# Reading a Mixed Surface: A Nanobody Against an ArsR Family Regulator

How does a small protein hold a surface that is greasy in one spot, acidic in the next and lined with exposed backbone between them? That is the chemical problem here. The target is an ArsR family transcriptional regulator from Gammaproteobacteria, and the binder is a nanobody of 124 residues. Every structure and every binding outcome below is a computed inference, not a laboratory observation.

Target sequence: MKNAKQSRCVIGIKGQSPDPDFPVDIWFDSLKSVANVLSKENQQLLKVIAEQQPQSVTELATLTGRAVSNVSRTLKTLDGLGIVRLVSSDYANTKKIELEYQKFLVLV

Starting nanobody: QVQLVESGGGLVQAGGSLRLSCAASGRSLSDYDVGWFRQAPGKEREFVAAISRSGGSTYYADSVKGRFTISRDNAKNTVYLQMNSLKPEDTAVYYCAAIYLLKTPTSSISRIYWGQGTQVTVSS

A model of the two together, with the target as the first chain:
């Protein structure tokens, strides 16, 4: 019992009526905004996080072939939205990266 | 994930005071606007008060202005609602919410974390 949280992030589009059977975790203003945040590249980033459990932003950038600055900016956005969690280490100036969800459900 | 735990609710006589606390774990509240909402039996959840992530702006529903004060203590990762001059119509379950808003000129994306609520009952 290491992770008691929901495995699914529910995404809604602003303007929709709430559905009590599918409480929304994150509201986007459009499907275009969803596609920008959950782009193919970012989905692959999440897959690498889940499978390889990188111990730093630099390691994740190397594993994905992306610039460190690009990965860092993306992770900050995903962390703020609660899709990943960045945990700072005082001793090594590194950030552990934890995936908060395994699946996404987009309500249209 | 942000976990929010409200406390400080209870039974109080009209005219009395309570201070609610919303303690966060998992993340610092310094990145979030925080609001208090309440829901009385049979009614919709309604806005009570909010404080910006910087602490520089506070907002209140008209029904509580002058009686309630929202504040934050970043060192304790906690937001407070001081409720004075309580009335029976203030009876409700009070929820705190941590709100992350990402705005660009072309998009608006938001995430809200809710607490489980604390009961406030104001008797005559």

Numbering simply runs along each chain as shown, not by an antibody scheme.

On the target, F28 and L81 offer a hydrophobic patch. D25, D29 and D79 bring negative charge, W27 and Y101 are aromatic, and K14 is a lone positive neighbor. The binder's third loop (CDR3) does most of the work. Its S108 and S110 pair backbone to backbone with target D29 and W27, its I109 sits against F28 and L81, and its R111 reaches D25, I26, L81 and Y101. From the first loop (CDR1), R27 forms a salt bridge with D79. At the binder's front end, Q1 touches E100.

This starting design is the first incumbent. Each round changes the incumbent of that moment.

## Round 1: I109→M + S110→T

Q: Both residues are in the middle of CDR3, I109 on the F28 and L81 patch and S110 paired with the backbone of W27. What happens with a longer, flexible hydrophobic chain at 109 and one extra methyl group at 110?

A: The pair is predicted to strengthen binding, and both mutations are carried forward. M109 keeps the contacts with F28 and L81, and T110 keeps its backbone pairing with W27. Nearby, L102 now meets T77 and L81, and the backbone of I112 pairs with that of D25, while Q1 loses its bond to E100. A likely reason is that methionine suits the greasy patch as well as isoleucine does, but the two mutations are not separated.

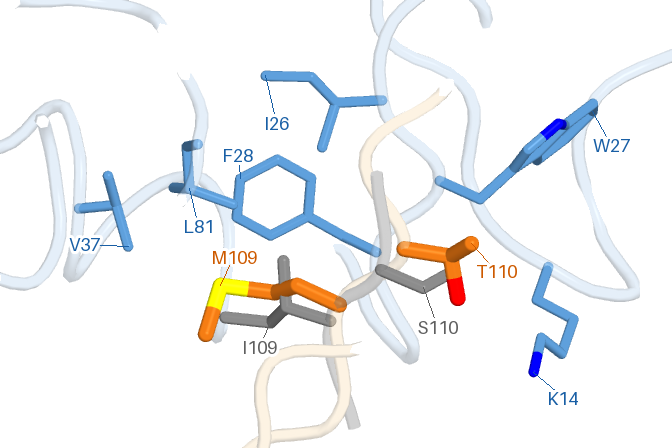
Close-up of I109→M and S110→T, with the old side chains gray, the new ones orange and target residues, including W27, F28 and L81, blue. Only one of the repeated predictions is pictured each time, with dashes for its possible hydrogen bonds; the discussion ignores those that don't recur across predictions.

## Round 2: S28→T + K103→Y

Q: S28 is in CDR1 and K103 is in CDR3, and neither has a steady contact with the target. Does changing them matter?

A: The score barely moves, so the incumbent stays. Neither T28 nor Y103 picks up a lasting contact. The simplest inference is that side chains away from the target have little direct say in binding.

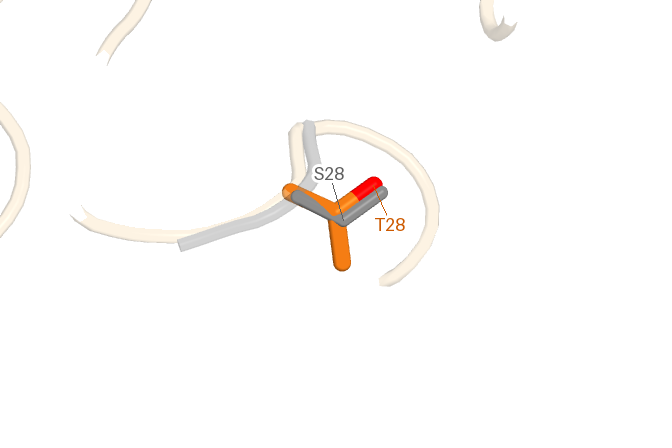
Close-up of S28→T, where no target residue is close enough to be drawn.

## Round 3: S107→R + R111→K

Q: S107 hydrogen-bonds to target S33. R111 lies against D25, I26, L81 and Y101, with hydrogen bonds to Y101 and to the backbone of L81. Can 107 take a large positive chain while 111 keeps its charge in a shorter one?

A: This double mutant is predicted to bind far more weakly, and the incumbent stays. The model no longer places the loop reliably, so the new contacts cannot be read. Lysine keeps the positive charge but has fewer hydrogen-bonding groups than arginine, which may be part of the loss. R107 could equally be to blame.

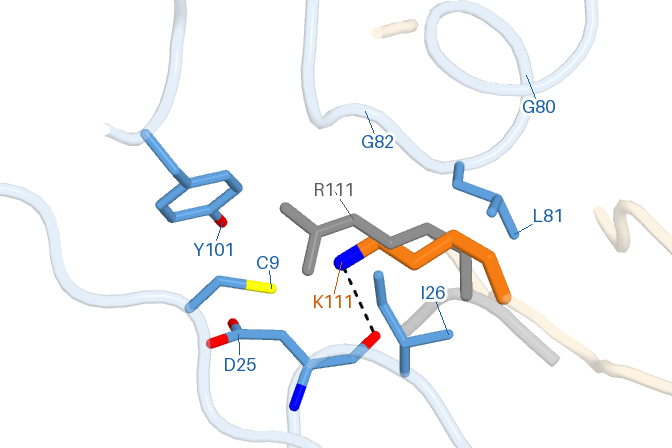
Close-up of R111→K beside target residues including D25, I26, L81 and Y101.

## Round 4: I112→V + Y113→R

Q: Near the end of CDR3, I112 pairs through its backbone with D25, and Y113 only grazes L81 and G82. What do a slightly smaller hydrophobic residue and a swap from aromatic to charged do here?

A: The variant is inferior by the score, and by a wide margin. Neither mutation is kept. Its placement is too uncertain to compare contacts, and the old ones offer no clear explanation: valine has a backbone that could pair as before, and Y113 was doing little.

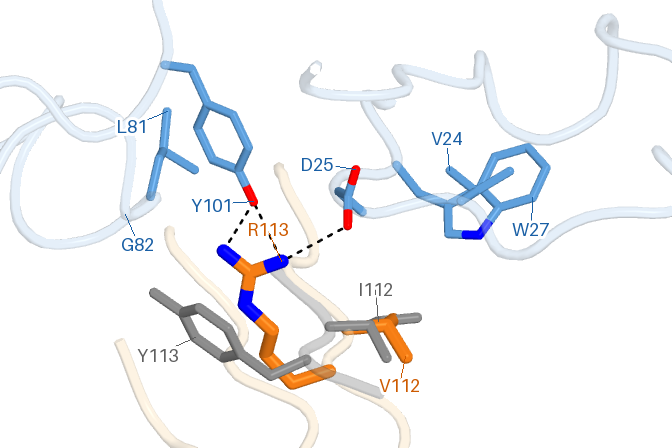
Close-up of I112→V and Y113→R near target residues including D25, W27, L81 and G82.

## Round 5: S107→G + T110→S

Q: Glycine removes the side chain that bonds to S33, and serine takes back the methyl group gained at 110. How much do these small trims cost?

A: Almost nothing by the score; the two designs are level, and the incumbent keeps its place. G107 only brushes D29 and S33, while S110 still pairs with the backbone of W27. Elsewhere, D31 gains a salt bridge with K76 but sits close to the like-charged D79, and I112 loses its pairing with D25. Perhaps these gains and losses cancel out.

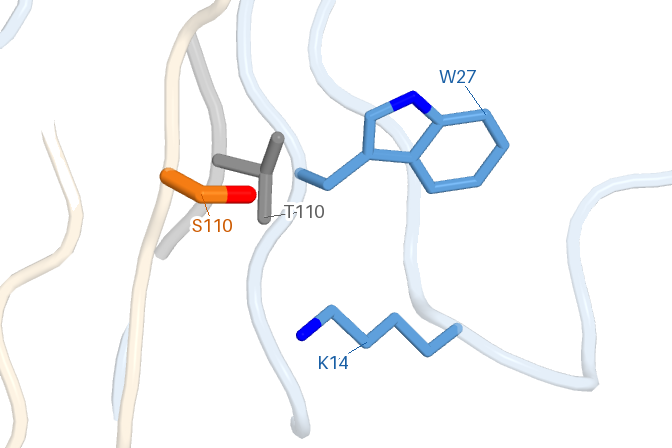
Close-up of T110→S with target residues K14 and W27.

## Round 6: G26→Q + L101→P

Q: G26, in CDR1, bonds to R85 through its backbone. L101, in CDR3, has no steady contact. What follows when glutamine and proline replace them?

A: The new design is predicted to bind more tightly and becomes the incumbent with both mutations. The contacts do not explain why. Q26 loses the bond to R85, P101 touches nothing steadily, and the one listed gain is L102 resting on G80. The improvement belongs to the pair, not to either residue alone.

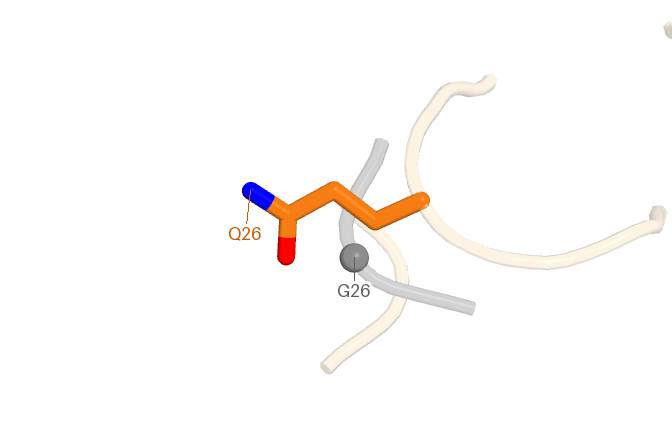
Close-up of G26→Q, where no target residue is close enough to be drawn.

## Round 7: T104→L + R111→Y

Q: T104 just grazes T77. R111 now hydrogen-bonds to Y101 and to the backbone of D25 and L81. Can an aromatic ring at 111 stand in for arginine, with a leucine at 104?

A: Predicted binding drops sharply, and the incumbent remains. No trustworthy placement emerges for the altered loop. Tyrosine can stack and can hydrogen-bond, but it has no positive charge to set beside the acidic D25, a plausible handicap. T104→L changes at the same time, so the cause stays open.

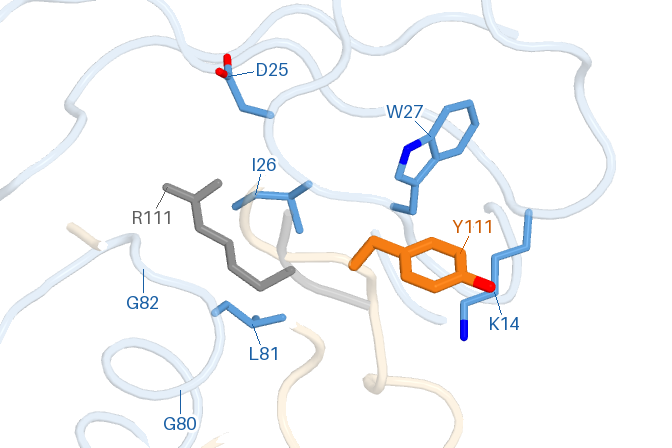
Close-up of R111→Y with target residues including D25, I26, W27 and L81.

## Round 8: S108→H + R111→L

Q: S108 pairs with the backbone of D29 and lies against that residue. What if it becomes a bulkier histidine while R111 becomes a purely greasy leucine?

A: By the score this is much inferior, so nothing is carried forward. The pose is again unreliable. Leucine could still touch I26 and L81, but it cannot replace arginine's charge or its side-chain hydrogen bonds. That is a reasonable suspicion about 111, and H108 may share the blame.

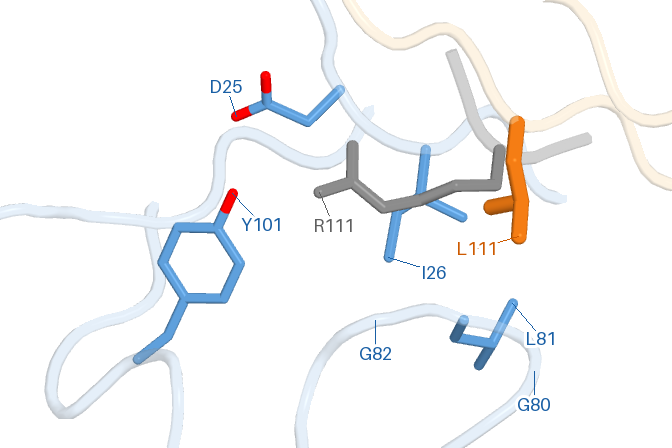
Close-up of R111→L, laid onto the earlier design's pose, with target residues including D25, I26, L81 and Y101.

## Round 9: T106→W + S107→K

Q: The backbone of T106 bonds to S33, and S107 rests on the same residue. Is there room for a large tryptophan and a long lysine?

A: The change is predicted to weaken binding, and the incumbent stays. This time the pose is readable. K107 keeps its contact with S33 and adds V37, but W106 loses the backbone bond to S33 and merely skims D29. Tryptophan's bulk may be what disturbs that bond, though the mutations are not tested apart.

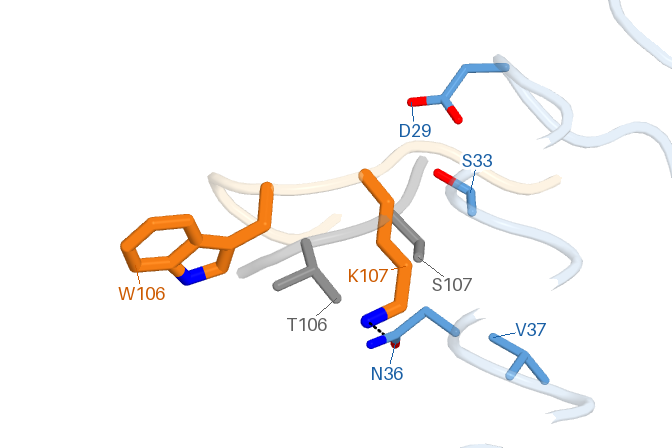
Close-up of T106→W and S107→K with target residues D29, S33, N36 and V37.

## Round 10: S107→Y + R111→I

Q: Tyrosine now replaces the small S107 beside S33, and a branched hydrophobic residue replaces R111. Does this combination hold?

A: It is predicted to bind far more weakly than the incumbent, which is retained. The model cannot settle on a placement. Isoleucine, like leucine, lacks the polar and charged groups that R111 uses around D25 and Y101. The contribution of Y107 is unknown.

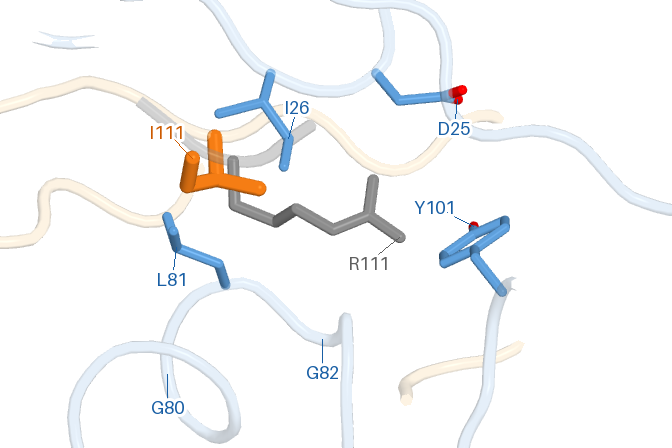
Close-up of R111→I, laid onto the earlier design's pose, with target residues including D25, I26, L81 and Y101.

## Round 11: T106→M + R111→V

Q: T106 meets S33 through its backbone, a bond that any residue might in principle make. What happens with methionine there and a short valine at 111?

A: There is a large predicted loss, and neither mutation is adopted. The modelled position is not dependable enough to say whether M106 keeps the bond. Valine is shorter than arginine and uncharged, so it probably leaves much of R111's network unmet.

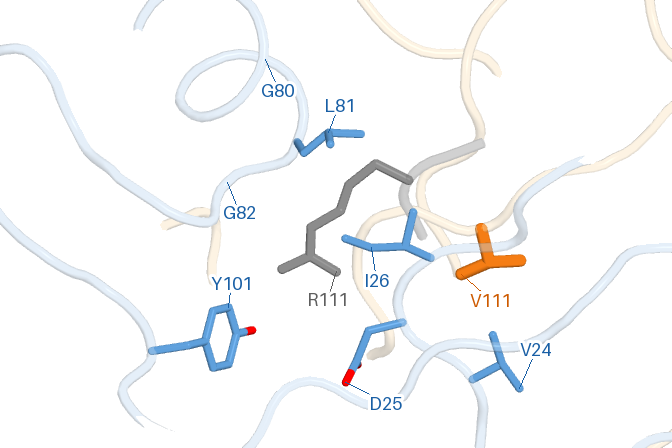
Close-up of R111→V, laid onto the earlier design's pose, with target residues including D25, I26, L81 and Y101.

## Round 12: S107→H + M109→V

Q: M109 now touches F28, V37 and L81. Can a shorter hydrophobic side chain cover that patch while histidine sits at 107?

A: The pair is far inferior by the score, and the incumbent stands. The interface is not confidently modelled. Valine is still hydrophobic but smaller than methionine, so it may fill the patch less well. H107 confounds the reading.

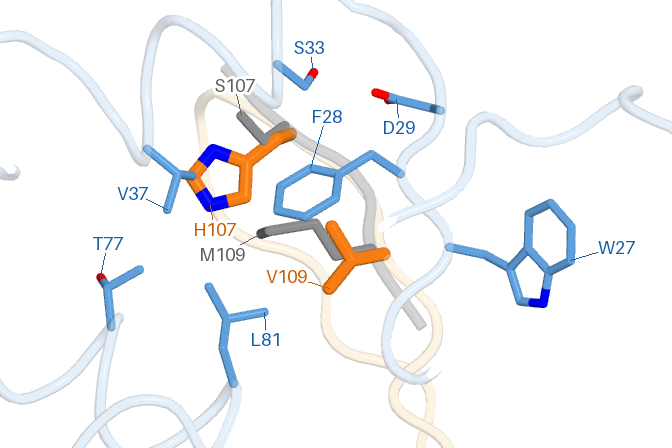
Close-up of S107→H and M109→V with target residues including F28, S33, V37 and L81.

## Round 13: R111→H + I112→K

Q: Histidine is polar and sometimes charged. Can it replace R111 if lysine also replaces I112, whose backbone pairs with D25?

A: Binding is predicted to weaken greatly, and both mutations are dropped. With no dependable pose, the fate of the D25 pairing is unclear. Histidine is shorter than arginine and often uncharged, which fits a loss at 111 but does not prove it.

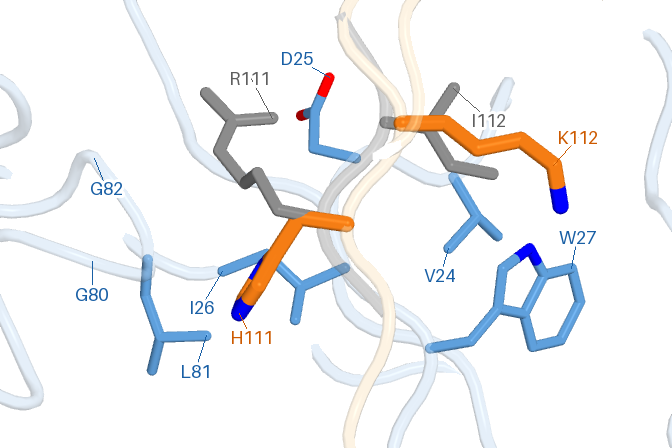
Close-up of R111→H and I112→K, laid onto the earlier design's pose, with target residues including D25, I26, W27 and L81.

## Round 14: S108→L + T110→L

Q: Both positions pair through their backbones, 108 with D29 and 110 with W27. Does adding greasy side chains help or hurt?

A: The double mutant is predicted to bind more weakly, so the incumbent remains. Yet the contacts look intact. L108 keeps all of its contacts with D29, L110 keeps its pairing and also lies against W27, and Q1 gains contact with E100. Nothing in this list explains the loss, a reminder that more contacts need not mean a better score.

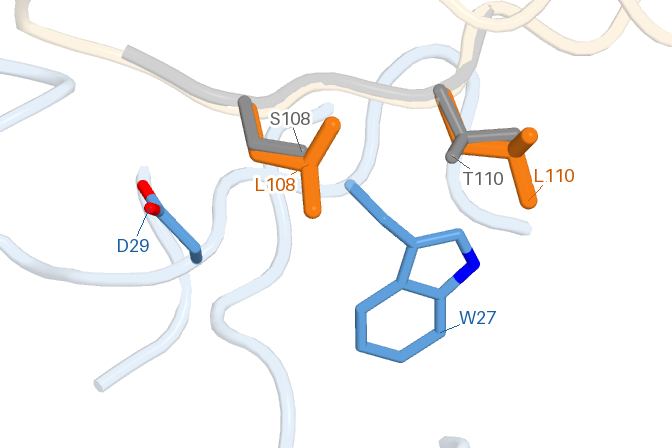
Close-up of S108→L and T110→L with target residues W27 and D29.

## Round 15: K103→Y + I112→E

Q: K103→Y returns, this time with an acidic residue at 112, close to the acidic D25. What should we expect?

A: The design is superior by the score and becomes the incumbent, with both mutations carried forward. E112 keeps the backbone pairing with D25 and also rests against W27. Q1 now bonds to E100 through its backbone and touches Y101, while R111 gives up its bond to the backbone of D25. The added contacts with W27, E100 and Y101 may help. Y103 still has no steady contact, but its share is not isolated.

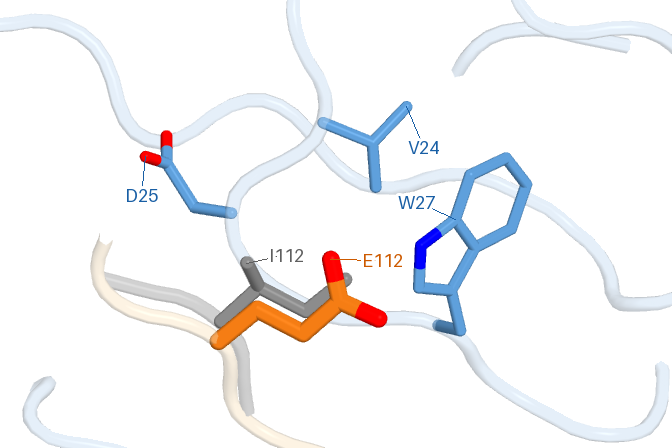
Close-up of I112→E with target residues V24, D25 and W27.

## Round 16: L102→Q + S108→M

Q: L102 lies against L81, and S108 hydrogen-bonds to K14 as well as pairing with D29. What do a polar chain at 102 and a long hydrophobic one at 108 bring?

A: They are predicted to weaken binding severely, and the incumbent is kept. Q102 has no steady contact, and M108 keeps its backbone pairing with D29 but loses the bond to K14. Q1 also moves off E100 and Y101, and T106 loses its bond to S33. A polar residue facing greasy L81, and a greasy one facing charged K14, are both sensible suspects.

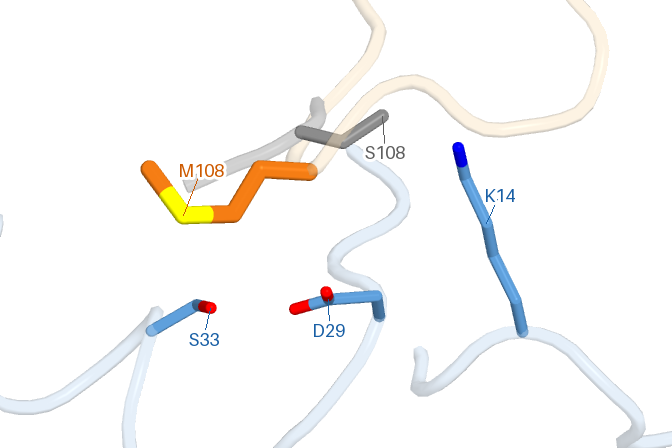
Close-up of S108→M with target residues K14, D29 and S33.

## The final design

The overall best is the incumbent from round 15. It carries G26→Q, L101→P, K103→Y, I109→M, S110→T and I112→E, and it is predicted to bind far more tightly than the starting design. Confidence in its modelled interface is moderate.

Final nanobody: QVQLVESGGGLVQAGGSLRLSCAASQRSLSDYDVGWFRQAPGKEREFVAAISRSGGSTYYADSVKGRFTISRDNAKNTVYLQMNSLKPEDTAVYYCAAIYPLYTPTSSMTREYWGQGTQVTVSS

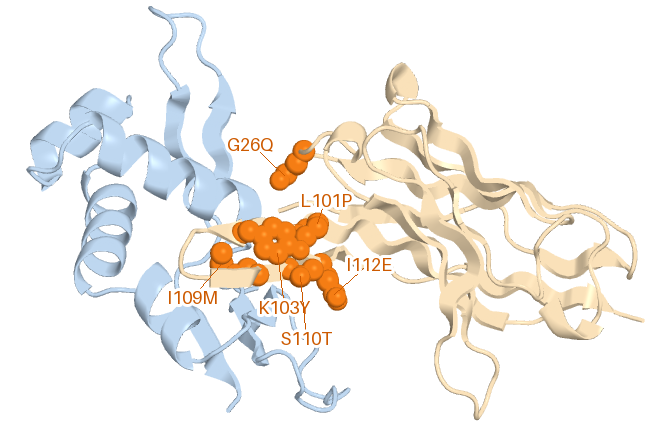
The whole final complex, with the target pale blue, the binder pale orange and the side chains that differ from the start shown as orange spheres.

## What this target wants from a binder

The predictions favor keeping arginine at binder position 111. There it meets D25, I26, L81 and Y101, combining length, positive charge and hydrogen bonding. Lysine, tyrosine, leucine, isoleucine, valine and histidine all appear in designs that score far worse, though always with a second mutation.

At 109, a hydrophobic side chain suits F28, V37 and L81. Methionine is in the best design, while valine appears only in a losing pair. At 102, leucine suits L81, and the one polar replacement came in a pair that lost heavily.

Positions 108 and 110 work largely through backbone pairing with D29 and W27. Small polar residues are the safer choice: serine at 108, threonine or serine at 110. Larger side chains at 108 appear only in losing pairs.

At 106 and 107, near S33, the predictions favor staying small. Bulky replacements lose in every pair tested, while glycine at 107 costs little alongside T110→S. At 112, glutamate is the favored choice, beside W27 and paired with D25; valine and lysine appear only in losing pairs.

R27, with its salt bridge to D79, is never varied, so its importance is only expected. The gains from G26→Q and L101→P are real only in the predictions, and the contacts leave them unexplained.